The target was an ACT domain-containing protein from Bacteroidota.

Target sequence: MNKETSELENLISNMNPILNDADYVFCAVSDISGIDLNSIVMQFKEKEGLTLIISKSEADKLGLVYEYVASWITLSVQSQLTAVGFTSAFSKVLSDQNISCNVVAALHHDHIFVNNSDAARAMEALRKFQIKQ

Starting binder sequence: NNSGRTFTKSELRKINWFVQRIRRLVTTSENGKEKLKQKILEKIQALMKFLAKKINGDDDDEVSKEDAKEIIRRMKELIKLVKEFFQ

Modelled complex:
């Protein structure tokens, strides 16, 4: 077993997925004026505008438009931005179950957004994957 | 006046984006018309909530003719106020 395989196996065995309680949405906005910064999970600048991940409750209060209602899953293992194979491994687990996987690879953790109707199946699949290691 | 017209959700998203851009222009403007500014911002917020309710809901792709008329009325009123604001 080489170093890269051992590192991947360690990430998977310690993945520890956690389902966050609220519903979240992807919105496009021109700016964040009047938006509570504490409600913003992620913002990403694109040519078309600013993409936000924000709680559904806050989006509804503000009149923001979204097409996708998601559940937020955090992989508790410490993120390694240079790691090879981890994102591929957990996203394949979800794709094999026909679950769309929207990944935010952050500094401390990898985060997964799935359709809220798929959240239970996604959590089960990830937990089984972790245990099988 | 287009009393027979309705809108798809795609068209409503474009209207919502346009209204957001108006909000930014009005919010950042310092022309001394503060009462009119607040009136415009209140109407923008109400219109955005109305549009979002129709877009985000499980309703059909197109809004009712009654809702389409209300959207047109609110858009016309907003545009009139914004023209006055930037005179």
């Amino acid at each position: 077993m080489n170093k890269e395989t051992s590192e991947l196996e360690n990430l998977i065995s310690n993945m520890n997925p956690i389902l966050n309680d609220a519903d979240y949405v992807f919105c496009a906005v021109s700016d964040i004026s009047g938006i509570d910064l504490n409600s913003i999970v992620m913002q990403f600048k694109e040519k078309e505008g600013l993409t936000l991940i924000i709680s559904k409750s806050e989006a509804d209060k503000l009149g923001l438009v979204y097409e996708y209602v998601a559940s937020w899953i955090t992989l508790s293992v410490q993120s390694q931005l240079t790691a090879v194979g981890f994102t591929s491994a957990f996203s394949k687990v979800l794709s094999d179950q026909n679950i769309s996987c929207n990944v935010v690879a952050a500094l401390h953790h990898d985060h997964i957004f799935v359709n809220n109707s798929d959240a239970a199946r996604a959590m089960e699949a990830l937990r089984k994957f972790q245990i099988k290691q | 006046n287009n009393s027979g017209r309705t809108f798809t959700k795609s068209e409503l998203r474009k209207i919502n984006w346009f209204v957001q851009r108006i909000r930014r222009l009005v919010t950042t403007s310092e022309n001394g018309k503060e009462k009119l500014k607040q009136k415009i911002l209140e109407k923008i917020q109400a219109l955005m909530k109305f549009l979002a309710k129709k877009i985000n809901g499980d309703d059909d792709d197109e809004v009712s003719k009654e809702d389409a008329k209300e959207i047109i009325r609110r858009m016309k009123e907003l545009i009139k106020l914004v023209k006055e604001f930037f005179q």

All structures, and every verdict on whether binding rose, fell or held, were computed rather than measured.

The first step changed glutamine 45 to leucine and methionine 48 to glutamine, both in the binder's second helix. The predicted result was a loss of binding relative to the starting design. Neither protein could be placed reliably on the target, so no contact explained the cost of this exchange of polar and nonpolar side chains.

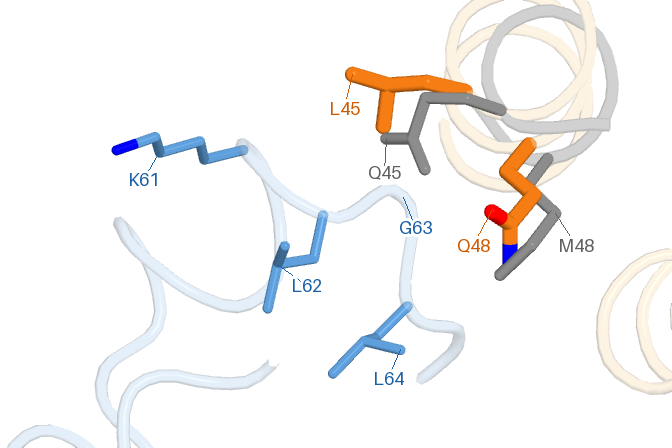
Glutamine 45 to leucine and methionine 48 to glutamine near target Lys61 to Leu64, with old side chains gray, new ones orange and target residues blue. In every panel, a dashed line is a polar contact in that particular model; the description keeps to bonds found in a majority of the models.

The next step, in the first helix, changed arginine 23 to phenylalanine and arginine 24 to asparagine. According to the prediction, this made the binder worse at holding the target. Two positive charges were removed, but the binding mode remained unresolved and offered no explanation.

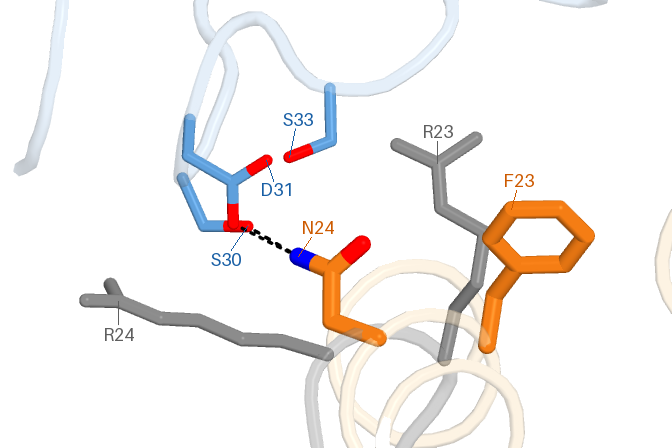
Arginine 23 to phenylalanine and arginine 24 to asparagine, with target Ser30, Asp31 and Ser33.

Arginine 24 to serine was then combined with threonine 27 to valine. This variant was predicted to bind better and became the working design. A defined complex now emerged, in which the binder's Ser24 formed a hydrogen bond to Asp31 in a target loop and its Val27 grazed target Ser33. A short hydroxyl side chain may have suited this close approach, although the two substitutions shared the credit.

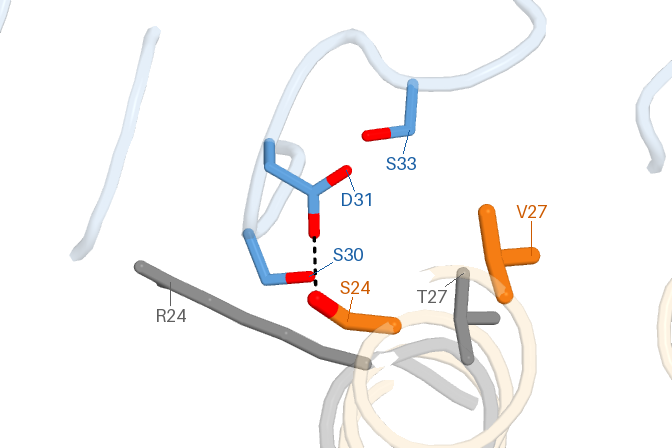
Arginine 24 to serine and threonine 27 to valine, with target Ser30, Asp31 and Ser33.

After arginine 13 to leucine and alanine 52 to valine, one in each helix, the modelled interface was plausibly less stable. Arg13 had only brushed target Val65, while Ala52 had rested against target Gly63. The variant had no dependable placement. Because glycine lets a partner come right up to the backbone, branched valine may have crowded the spot.

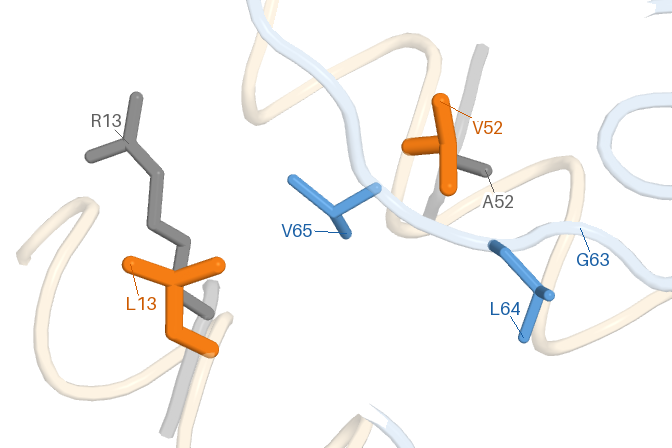
Arginine 13 to leucine and alanine 52 to valine, with target Gly63, Leu64 and Val65.

Arginine 21 to glutamate with alanine 52 to serine gave predicted parity with the working design, which was retained. Position 21 skimmed target Ser30 with either charge, and serine, nearly as small as alanine, still lay against target Gly63. Elsewhere, the binder's Arg13 settled onto target Val65, while its Asn16 lost a hydrogen bond to the Gly63 backbone.

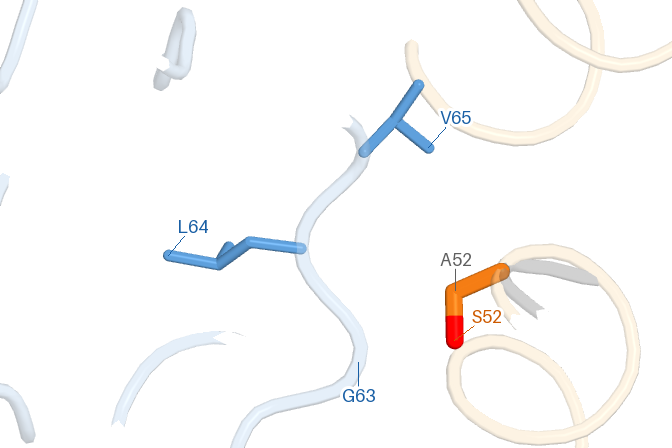
Alanine 52 to serine, with target Gly63, Leu64 and Val65.

Alanine 52 to tryptophan and asparagine 56 to phenylalanine, according to the prediction, made the binder far worse at holding the target. Asn56, in the second helix, had hydrogen-bonded to the backbone of target Leu64 and Tyr66 and leaned on Tyr66. Phenylalanine cannot make such bonds, and tryptophan probably overfilled the space at target Gly63. No reliable complex remained.

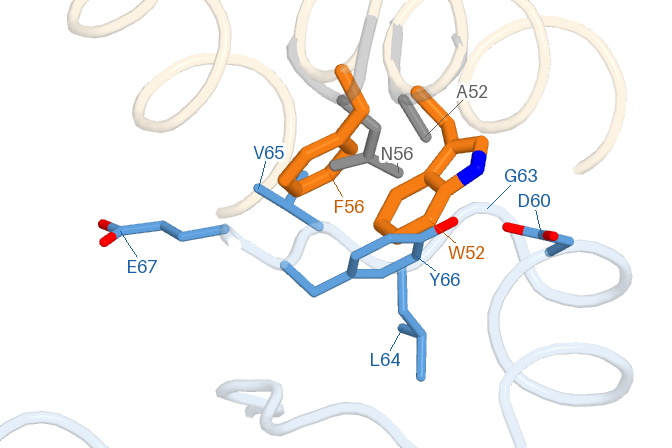
Alanine 52 to tryptophan and asparagine 56 to phenylalanine, laid onto the earlier design's pose, with target Asp60 and Gly63 to Glu67.

The variant with lysine 49 to alanine alone was expected to bind worse. This second-helix lysine had lightly touched target Asp60, Lys61 and Gly63, where a helix gives way to a loop. Without it the binder's placement became uncertain, suggesting that a long polar side chain was useful even through glancing contacts.

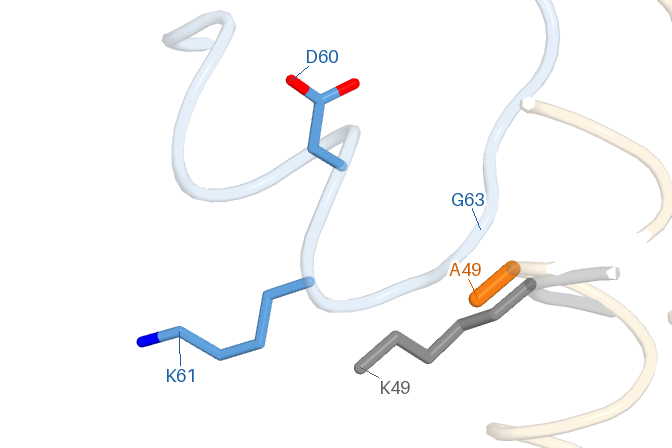
Lysine 49 to alanine, with target Asp60, Lys61 and Gly63.

With glutamine 20 to histidine and asparagine 56 to serine, the computed interface was plausibly much less stable. From the first helix, Gln20 had hydrogen-bonded to the backbone of target Ala28 and Ser30, much as Asn56 did at Leu64 and Tyr66. An amide can donate and accept hydrogen bonds at once. The replacements, though polar, differed in shape and reach, and the complex lost definition.

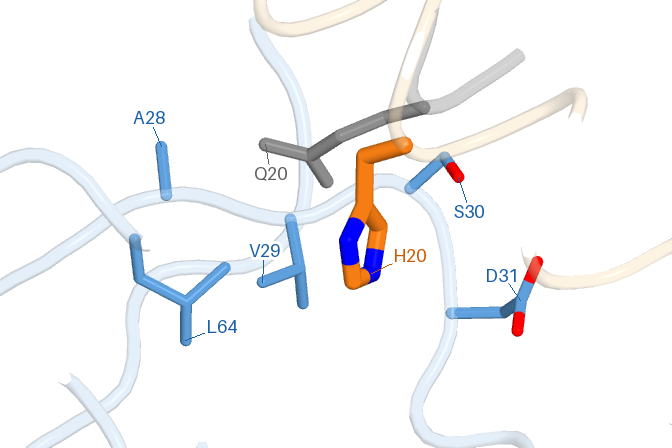
Glutamine 20 to histidine, with target Ala28 to Asp31 and Leu64.

Glutamine 20 to leucine and arginine 23 to leucine together produced a large predicted loss of binding. Arg23 had hydrogen-bonded to the backbone of target Ser33, extending the polar contacts begun by Gln20. Leucine side chains could not satisfy these backbone groups, a likely reason that no convincing arrangement was found.

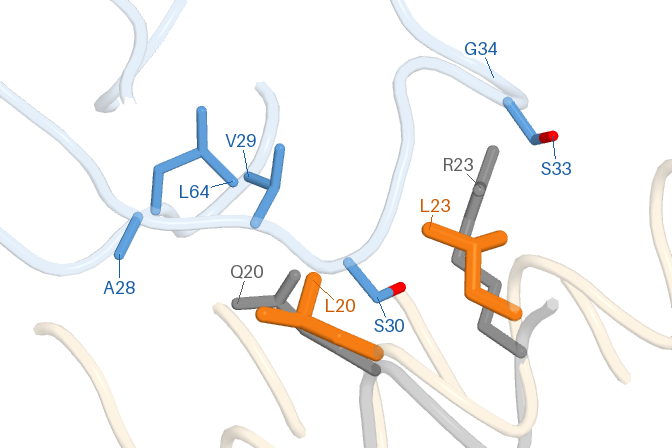
Glutamine 20 to leucine and arginine 23 to leucine, with target Ala28 to Ser30, Ser33 and Gly34.

According to the prediction, tryptophan 17 to alanine with arginine 21 to tyrosine weakened the binder's hold. Trp17, in the first helix, had spread across target Ala28, Val29, Ser30 and Gly49, a largely strand surface, whereas Arg21 had scarcely reached Ser30. The variant could not be positioned with certainty. Loss of the broad ring was the likelier cause, though it was not isolated here.

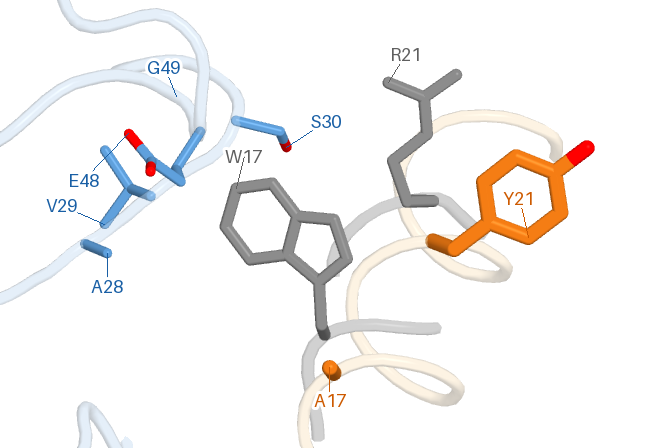
Tryptophan 17 to alanine and arginine 21 to tyrosine, with target Ala28 to Ser30, Glu48 and Gly49.

The variant carrying asparagine 16 to threonine and serine 24 to threonine was predicted to bind far worse. Asn16 had hydrogen-bonded to the backbone of target Gly63 and lain against Val65, while Ser24 had bonded to target Asp31. The binding mode became unclear. Threonine offers a hydroxyl, but its branch close to the backbone may have fitted poorly at either first-helix site.

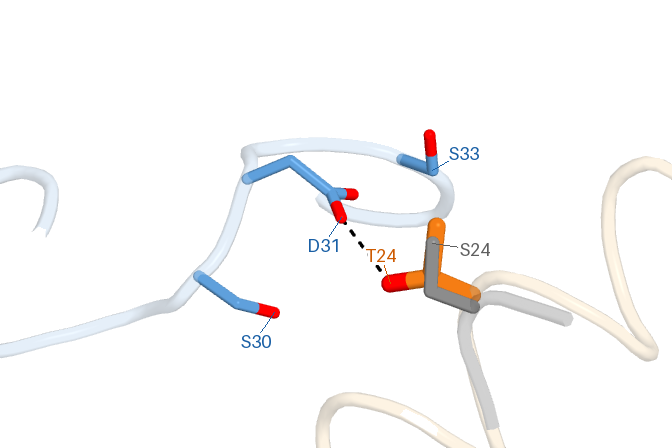
Serine 24 to threonine, with target Ser30, Asp31 and Ser33.

After asparagine 16 to histidine alone, the modelled interface was plausibly much more stable, and this became the working design. Histidine kept the hydrogen bond to the target's Gly63 backbone and the contact with Val65, and the binder's Ser24 gained a bond to target Ser30. The flat ring may have covered valine better while remaining a hydrogen-bond donor, but such similar contacts did not fully explain so large a gain.

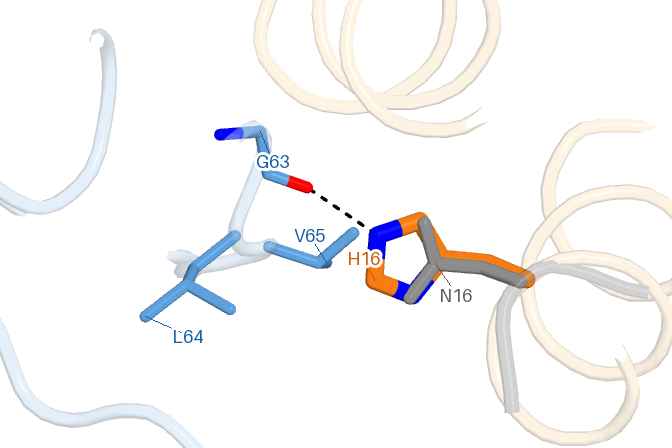
Asparagine 16 to histidine, with target Gly63, Leu64 and Val65.

Glutamine 20 to serine with asparagine 56 to tyrosine brought a large predicted loss against the new working design, and no trustworthy placement. Serine was probably too short to span the backbone of target Ala28 and Ser30, and tyrosine too bulky to copy asparagine's bonds to Leu64 and Tyr66. Hydroxyls apparently did not stand in for this pair of amides.

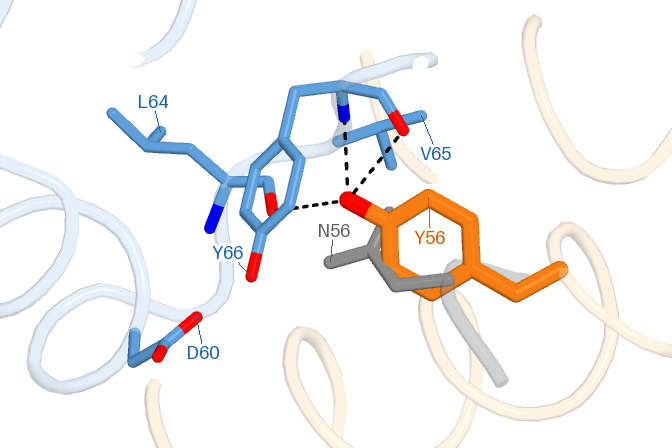
Asparagine 56 to tyrosine, with target Asp60, Leu64, Val65 and Tyr66.

Glutamine 45 to arginine and asparagine 56 to phenylalanine made the binder, by prediction, far worse at holding the target. Gln45 had bonded to the backbone of target Lys61 and nestled against Leu62; arginine merely grazed Lys61. Phe56 lay against target Tyr66 and Glu67 but lost the backbone bonds. The binder's Trp17 regained contact with target Gly49, while its Ser24 lost the bond to Ser30 and its Ala52 left Gly63. Surface contact seemed a poor exchange for hydrogen bonds.

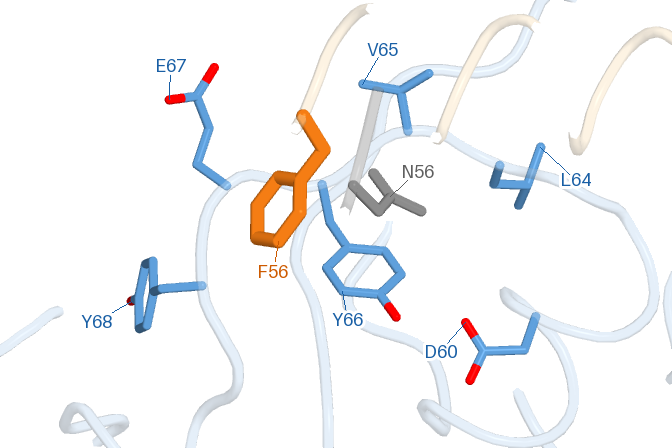
Asparagine 56 to phenylalanine, with target Asp60 and Leu64 to Tyr68.

The tryptophan 17 to valine variant was computed to bind far worse. Tryptophan had covered target Ala28, Val29 and Ser30, whereas valine made no lasting contact, and the binder's Gln20 also lost its bond to the Ala28 backbone. This single substitution suggested that hydrophobicity was not enough without the ring's breadth and reach.

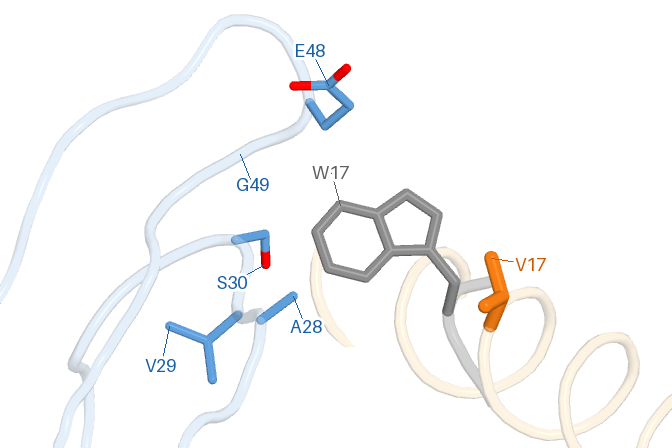
Tryptophan 17 to valine, with target Ala28 to Ser30, Glu48 and Gly49.

Following arginine 21 to lysine and arginine 23 to alanine, the predicted interface was plausibly less stable. Lys21 brushed target Ser30 just as arginine had. Ala23, however, gave up the hydrogen bond to the target's Ser33 backbone, and the binder's Ser24 lost its bond to Ser30. The shortening at position 23 was therefore the more probable cause.

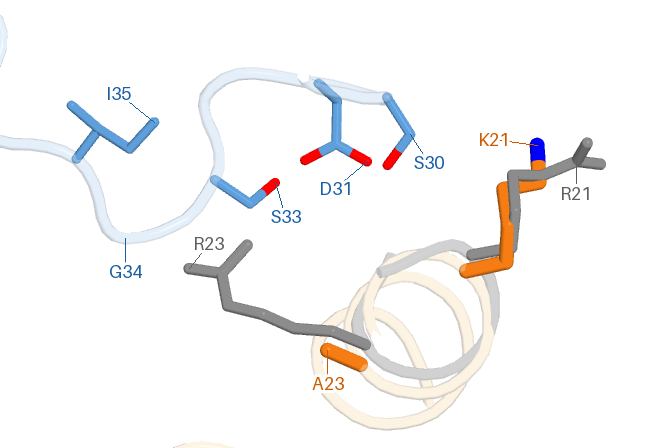
Arginine 21 to lysine and arginine 23 to alanine, with target Ser30, Asp31 and Ser33 to Ile35.

Arginine 21 to isoleucine with threonine 28 to histidine gave a predicted gain in binding, and both were carried into the working design. Position 21 remained at the margin of target Ser30. Farther along the first helix, the binder's Thr28 had made no persistent contact, but histidine reached target Asp31 and hydrogen-bonded to it. A new donor for this carboxylate may have outweighed the loss of the bond from binder Ser24 to Ser30, though neither substitution was tested alone.

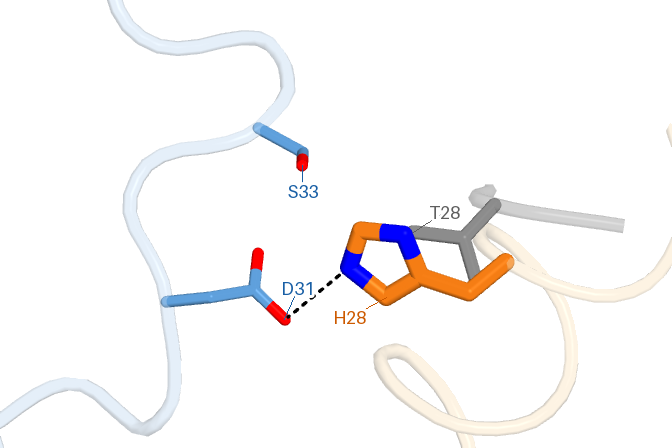
Threonine 28 to histidine, with target Asp31 and Ser33.

According to the prediction, serine 24 to isoleucine and lysine 49 to arginine left the binder far worse at holding the target. Ile24 still pressed against target Asp31 but could not hydrogen-bond to it, and the backbone of binder Gln20 lost a bond to target Ser30. Arg49 gained a bond to the target's Lys61 backbone, which apparently did not offset placing a nonpolar group against a carboxylate.

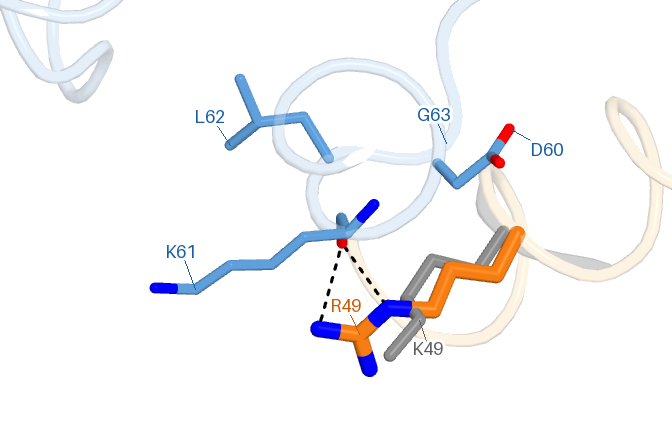
Lysine 49 to arginine, with target Asp60 to Gly63.

The lysine 49 to glutamine variant was expected to bind about as well, so lysine stayed. Glutamine replaced lysine's light contacts with a hydrogen bond to the target's Lys61 backbone and firmer contact with Gly63. These may only have balanced the loss of a positive charge near target Asp60.

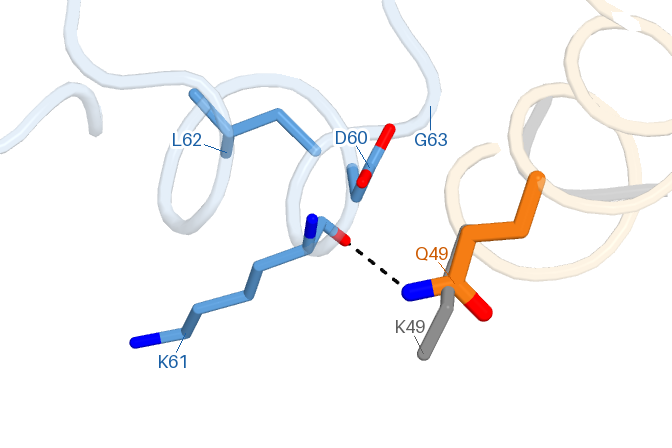
Lysine 49 to glutamine, with target Asp60 to Gly63.

The best design overall combined asparagine 16 to histidine, arginine 21 to isoleucine, serine in place of arginine 24, threonine 27 to valine and threonine 28 to histidine. It was predicted to bind far better than the start, through a well-defined interface.

Final binder sequence: NNSGRTFTKSELRKIHWFVQIIRSLVVHSENGKEKLKQKILEKIQALMKFLAKKINGDDDDEVSKEDAKEIIRRMKELIKLVKEFFQ

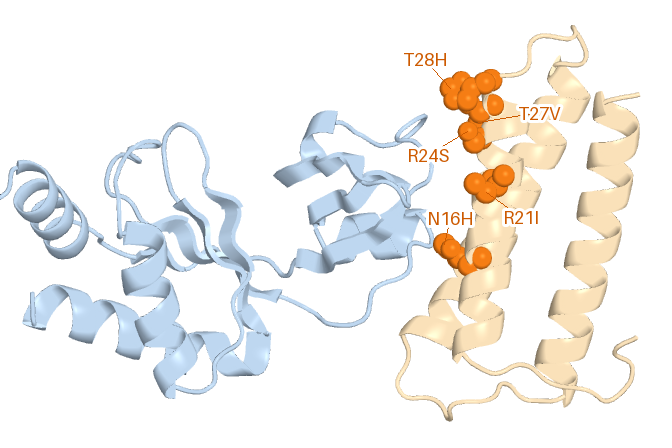
The final complex, with the target pale blue, the binder pale orange and side chains that differ from the start as orange spheres.

The predictions favored a binder that met the target's exposed backbone with well-fitted polar groups. Along target Ala28 to Ser33, this meant the broad ring of binder Trp17, the amide of Gln20 and the long donor of Arg23, with Ser24 and His28 bonding to target Asp31. Along target Gly63 to Tyr66, it meant histidine at binder position 16, the amide of Asn56 and a small residue at 52, with Met48 against Gly63 and Ile55 against Val65. A long polar side chain suited position 49, while position 21 appeared tolerant.

The predictions disfavored shrinking binder Trp17 or Lys49, each shown by a single substitution. On the less direct evidence of paired substitutions, they also argued against replacing Gln20, Gln45 or Asn56, removing the donor at 23, and putting branched or bulky side chains at 24 or 52.